Designing a minibinder against a PilZ domain-containing protein

The starting design is a 91-residue minibinder that rests two helices against strands and loops of its target, a PilZ domain-containing protein from Nitrospirota.

Target: MEKRHAKRIKSDLQCELVSRSLRYTGSIENIGEDGLSMTIPPTKTRVNIPVGMTFIVKFKGRSGDTHELQCRIVRPHKILPGKPVSDVGMEIIKRPPEYLEFLKTLKK

Starting design: NEEEEEEKEEIEEEFEEELRELTKLLIDYLASAYDRYKEIIEKGKSGELSDEETEEELEELFRMIPRNMIDFILDFIELFIDFFLKMEAAQ

The two are predicted to dock like this:
């Protein structure tokens, strides 16, 4: 099966990563149909999130609409050069129908 | 003295918070891994995955679990070592 090249849209959306017992705050750096990447401040939180772990990614669009995506970690975190943040790459497992409409608002 | 005792209390509180967070992350990861296992099995039964695809996904899951567990062990060790060194420095 040929893998699709998903386009990523550069963004700066504040978000939360939510698991059963944990909640992290962060910033979505790029977002697309099948995946996203985000940064999580490393200051008081040890963030070594294992590949394969699932989270709900919650964020608000510009109109105030709340979006929730079920995501899975697919890329190990790494410290960005010159920044005190961790980079996390995720695939989107389940997306609500309104998410695709949201992406259209970003693709102007 | 009072400043030294206050610094130690802050170090202990930070350690307890970090220990709690790392423990929760481990538990949530194990729950995620079990959910993934059930998902793969169900997709194999429904025919969404072929027998070969099911085997490949299970192999990848079982390959990743030990690697992640090693990373957790190293993270716990680092947490305790960091705590010990901070407490020594506060004396």
């Amino acid at each position: 099966m040929e893998k699709r090249h998903a386009k990523r849209i550069k963004s700066d959306l504040q978000c939360e990563l939510v698991s059963r017992s944990l909640r992290y705050t962060g910033s979505i750096e790029n977002i697309g149909e099948d995946g996203l990447s985000m940064t999580i401040p490393p200051t008081k939180t040890r963030v070594n999130i294992p590949v394969g772990m699932t989270f709900i990614v919650k964020f608000k669009g510009r109109s105030g609409d709340t979006h929730e995506l079920q995501c899975r970690i697919v890329r190990p975190h790494k410290i960005l050069p010159g920044k005190p943040v961790s980079d996390v790459g995720m695939e989107i497992i389940k997306r609500p129908p309104e998410y695709l409409e949201f992406l259209k608002t970003l693709k102007k | 003295n009072e400043e030294e005792e206050e610094e130690k209390e802050e170090i202990e509180e930070e350690f307890e918070e970090e220990l709690r967070e790392l423990t929760k992350l481990l538990i949530d990861y194990l729950a995620s891994a079990y959910d993934r296992y059930k998902e793969i099995i169900e997709k194999g039964k429904s025919g969404e995955l072929s027998d070969e695809e099911t085997e490949e996904e299970l192999e990848e899951l079982f390959r990743m679990i030990p690697r992640n567990m090693i990373d957790f062990i190293l993270d716990f060790i680092e947490l305790f070592i960091d705590f010990f060194l901070k407490m020594e420095a506060a004396q």

Helix 1 reaches the target's S19 to L22 loop, its nonpolar P50 and M53, and its R72. Helix 2 lies along the target's R46 to V51. All structures and shifts in binding here are computed predictions, unconfirmed by experiment. Each variant makes replacements in the template, the best binder so far.

Q: What follows from D to S at position 28, A to L at 31 and R to M at 36, all in helix 1?

A: The variant underperforms greatly in silico and is dropped. Binder D28 hydrogen-bonds to target S19 and S21, whereas serine only touches target L22. Leucine keeps alanine's contact with target R20, and methionine grazes target G52. The lost loop bonds are a likely cause, though no replacement is isolated.

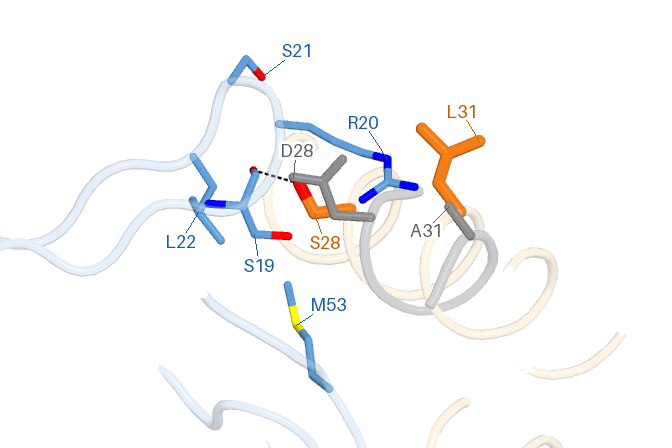
D to S at 28 and A to L at 31 near target S19 to L22, with old side chains gray, new ones orange and target residues blue. Throughout, dashed lines are the polar contacts of just the one model drawn; the description keeps to bonds found in a majority of the models.

Q: What about E to R at position 39 with N to D at 68?

A: This pair falls far below the template in silico. Binder E39 forms a salt bridge with target R72, and binder N68 bonds to the target's V51 backbone. Arginine might repel R72, and aspartate lacks asparagine's hydrogen-bond donor, but the variant cannot be placed reliably enough to check either idea.

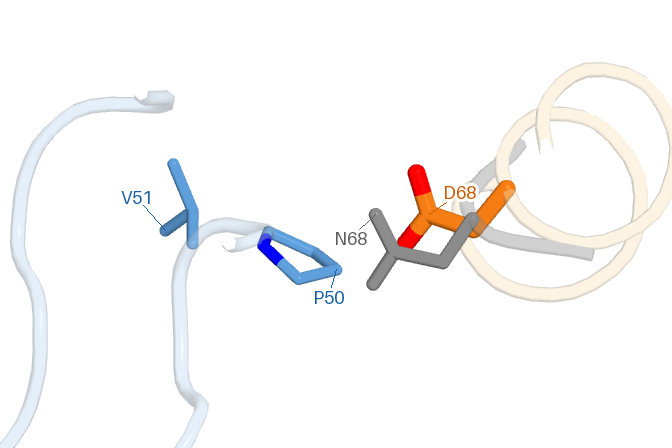
N to D at 68 near target P50 and V51.

Q: How do L to M at position 25 and S to G at 32 fare?

A: They roughly tie in silico, so the template stays. Methionine keeps leucine's contacts with target L22, P50 and M53 and adds Y24, while glycine gives up a hydrogen bond to target T54. The effects may be small or may cancel.

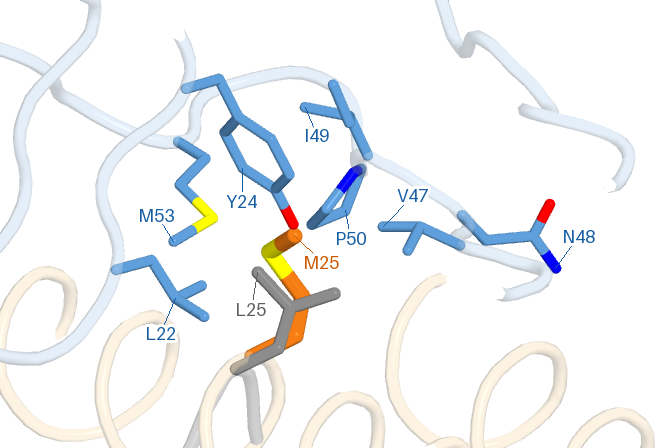
L to M at 25 among target L22, Y24, P50 and M53.

Q: What does R to H at position 36 do alone?

A: It outperforms in silico and becomes the template. Arginine puts a positive charge near target R72, whereas the mostly neutral histidine rests against that residue. Relief of repulsion plausibly explains the gain. Binder S32 also acquires a bond to the target's T54 backbone.

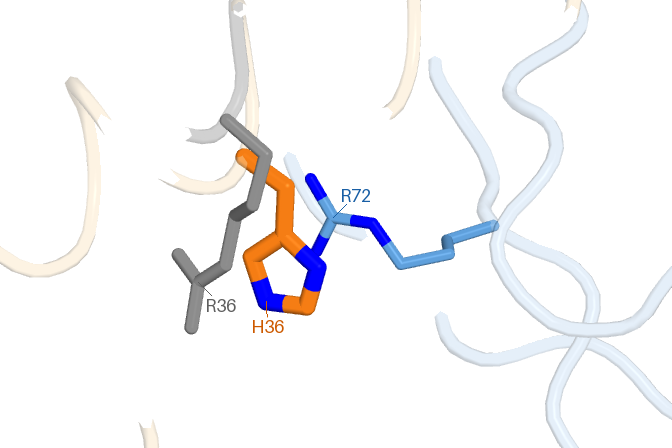
R to H at 36 beside target R72.

Q: What comes of H to Q at position 36, E to I at 39 and N to Q at 68?

A: The combination underperforms in silico and is set aside. Binder Q36 hydrogen-bonds to target R72, but isoleucine cannot keep the salt bridge there. Binder Q68 still touches target P50 but loses the V51 backbone bond, and packing on target M53 thins. Any of these losses could contribute.

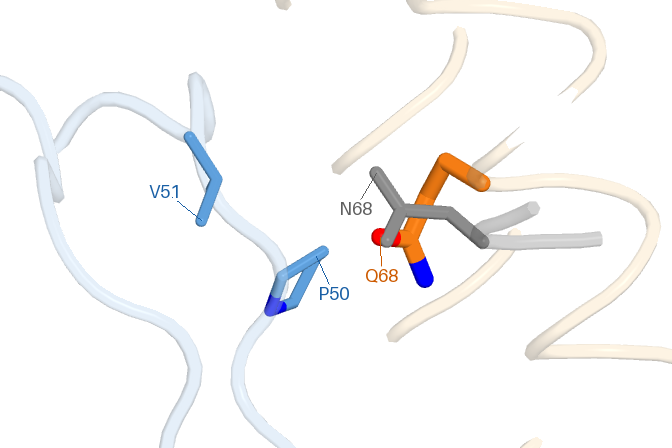
N to Q at 68 near target P50 and V51.

Q: Does E to R at position 14, early in helix 1, matter?

A: In silico it makes little difference and is not kept. Glutamate has no stable partner, while arginine lies against target K44 and bonds to its backbone, without evident benefit.

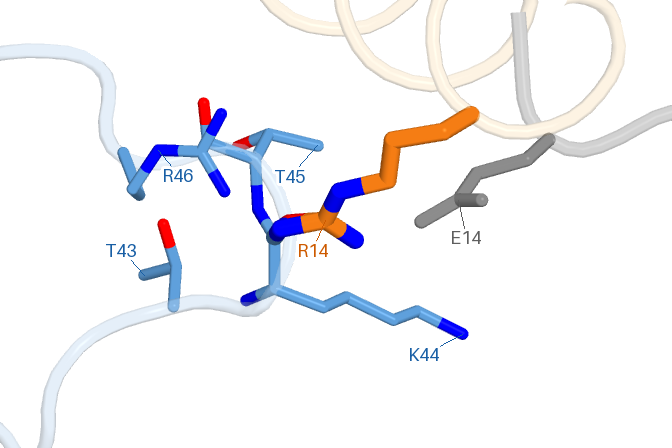
E to R at 14 near target K44.

Q: And E to Y at position 14?

A: The variant runs level in silico, leaving the template unchanged. Tyrosine also bonds to the target's K44 backbone, suggesting that this peripheral contact is worth little.

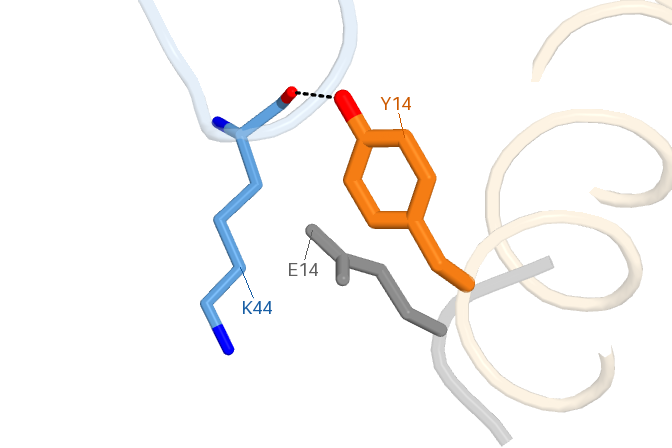
E to Y at 14 beside target K44.

Q: What happens with E to N at position 18, L to M at 25 and S to H at 32?

A: Performance in silico is about the same, and none is retained. Asparagine adds a bond to the target's R46 backbone, methionine reaches target Y24 and P50, and histidine reaches target R20 while preserving the T54 backbone bond. These richer contacts do not explain the tie.

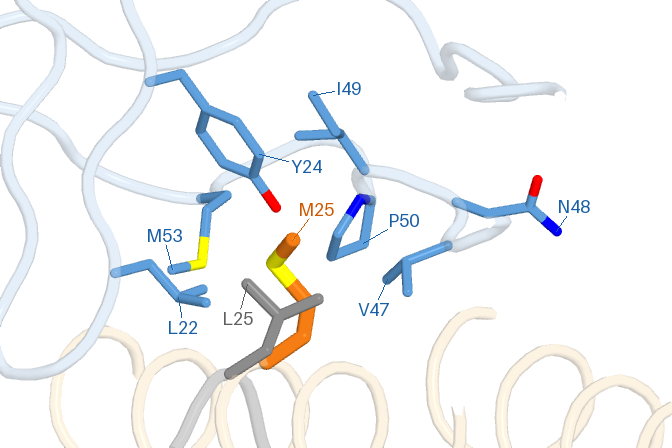
L to M at 25 among target L22, Y24, V47, P50 and M53.

Q: How does D to Y at position 82, in helix 2, compare?

A: It roughly matches the template in silico and is not adopted. Tyrosine forfeits aspartate's salt bridge with target R46, so that bridge appears dispensable, although a new bond from binder D28 to the target's L22 backbone may compensate.

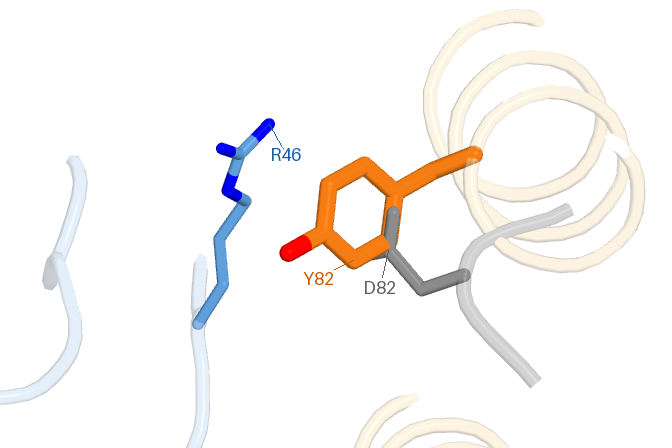
D to Y at 82 near target R46.

Q: What results from E to S at position 18, D to N at 28 and H to E at 36?

A: In silico the variant underperforms by a wide margin and is discarded. Serine only brushes target T45 and its neighbours, and glutamate loses histidine's contact with target R72 despite the attractive charge. Binder N28 keeps a bond to target S21 but loses those to S19 and the S21 backbone. This loop may need a carboxylate, though the other replacements cloud that inference.

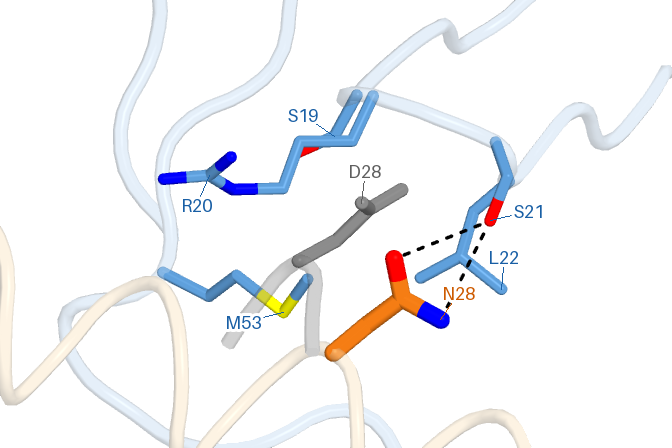
D to N at 28 beside target S19 to L22.

Q: What about E to N at position 18 with M to Q at 64?

A: Together they outperform in silico and are carried forward. Asparagine trades packing on target T45 for a bond to the R46 backbone, while glutamine, like methionine, touches target V51. Binder E17 and Y29 gain contacts with target T45 and G52, respectively. Neither replacement can be credited alone.

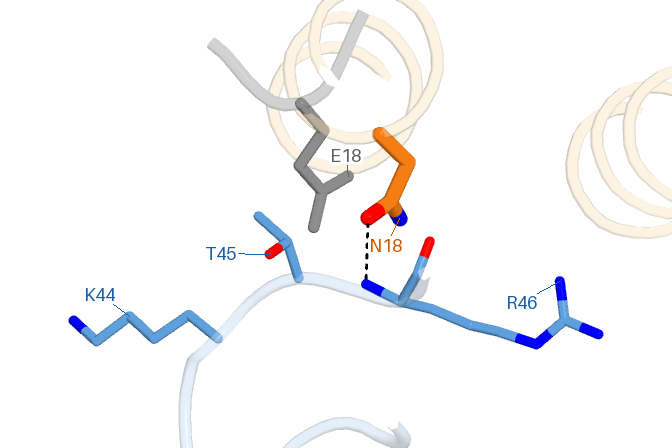
E to N at 18 near target K44, T45 and R46.

Q: How does K to E at position 24 fare?

A: It underperforms in silico, so lysine stays. Lysine's long chain lies against target S21 and L22, whereas glutamate scarcely reaches S21, and binder D28 loses packing on target S19. The hold on this loop probably loosens.

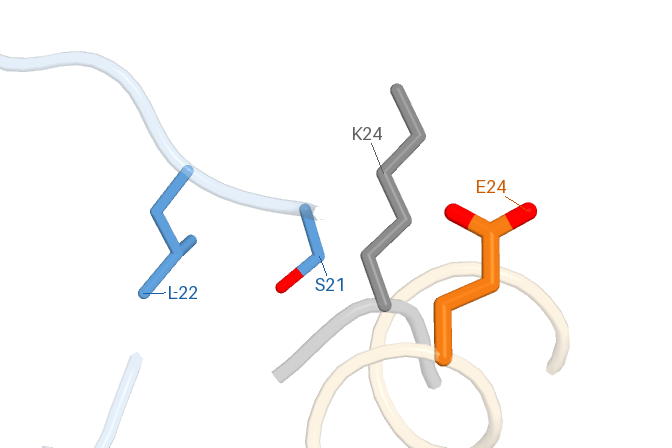
K to E at 24 beside target S21 and L22.

Q: What does V in place of E, the replacement E to V at position 21, do?

A: The result is a near tie in silico, and glutamate remains. Valine loses hydrogen bonds to target Y24 and T45 but still rests against T45 and V47, so packing may suffice here.

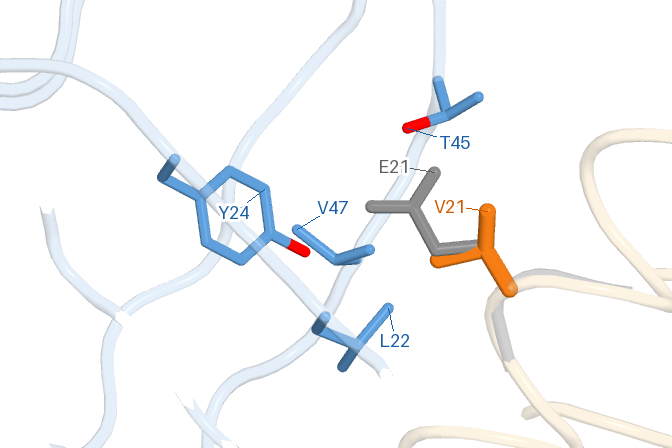
E to V at 21 among target Y24, T45 and V47.

Q: What follows from E to D at position 14, Q to L at 64 and D to Q at 75?

A: This variant outperforms in silico and takes over as template. Position 14 still lacks a stable partner, and leucine offers target V51 a nonpolar neighbour. Where binder D75 hydrogen-bonds to target N48, glutamine bonds to its backbone and packs against it. Binder L22 also meets target V47. Closer packing may help, but the contributions cannot be separated.

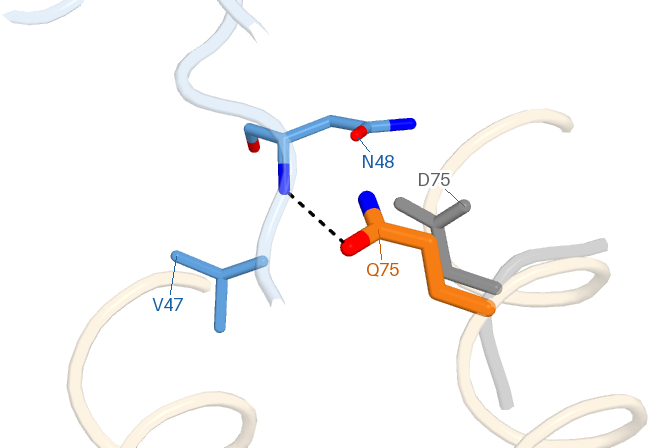
D to Q at 75 near target V47 and N48.

Q: How does Y to T at position 29 compare?

A: Threonine underperforms in silico and is not kept. Tyrosine spans target P50 and M53, while threonine reaches only P50, and binder N68 loses its own P50 contact. The smaller side chain seems to leave this nonpolar patch poorly covered.

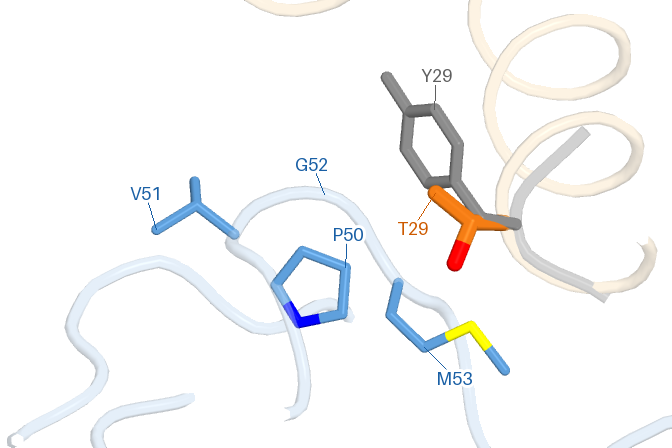
Y to T at 29 near target P50 and M53.

Q: What happens with S to Y at position 32?

A: It underperforms heavily in silico, so serine stays. Tyrosine spreads over target G52 to T54, exchanging the T54 backbone bond for one to G52. Meanwhile binder H36 and E39 both lose target R72. Since glycine and histidine appear tolerated in combinations, tyrosine's greater bulk may shift this part of the helix.

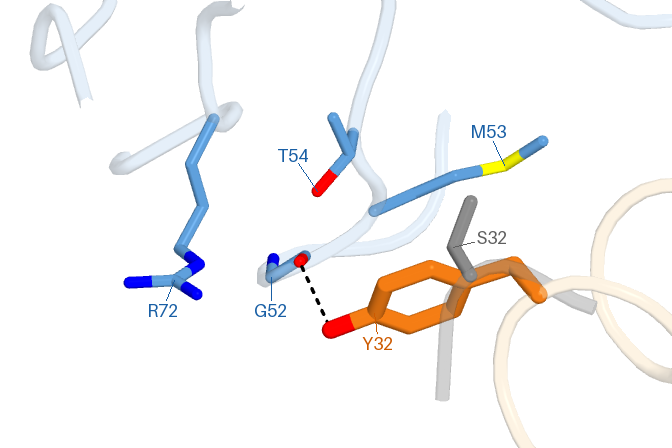
S to Y at 32 near target G52, M53, T54 and R72.

Q: What comes of L to R at position 25, A to G at 31 and L to V at 64?

A: The template far outperforms this variant in silico and is retained. Arginine finds hydrogen bonds to target Y24, T45 and R46 but abandons V47, P50 and M53. Glycine loses target R20, and valine hardly reaches target V51. Lost nonpolar packing is a plausible shared cause.

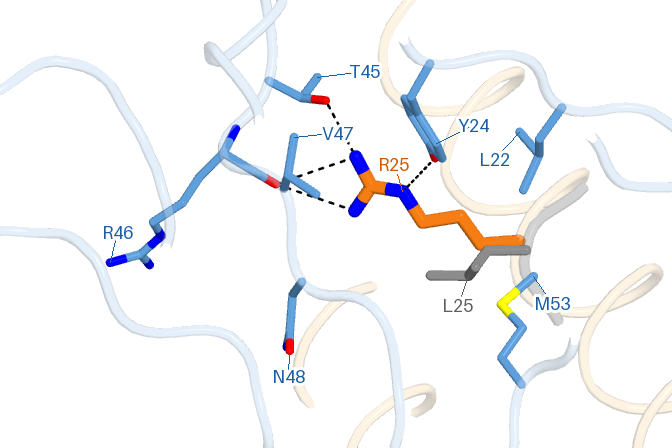
L to R at 25 among target Y24, T45, R46, V47 and M53.

The best design overall far outperforms the start in silico and has a confidently predicted interface. It carries E to D at position 14, E to N at 18, R to H at 36, M to L at 64 and D to Q at 75.

Final design: NEEEEEEKEEIEEDFEENLRELTKLLIDYLASAYDHYKEIIEKGKSGELSDEETEEELEELFRLIPRNMIDFILQFIELFIDFFLKMEAAQ

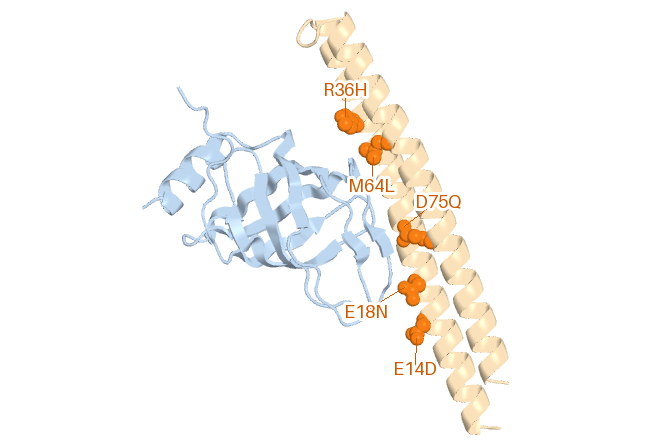
The final complex, with the target pale blue, the binder pale orange and side chains that differ from the start as orange spheres.

The predictions favor a binder that holds the target's S19 to L22 loop with aspartate at 28 and lysine at 24. They favor covering target P50 and M53 with a nonpolar side chain at 25 and tyrosine at 29, and meeting target R72 with histidine at 36 and glutamate at 39. On evidence from combined replacements, they also favor amides at 18, 68 and 75 that bond to the target backbone, and leucine at 64 against target V51. Binder positions 14, 21 and 82 look more forgiving. The changes to avoid are arginine at 36, glutamate at 24, threonine at 29 and tyrosine at 32, and probably also a charge at 25 or loss of the carboxylates at 28 and 39.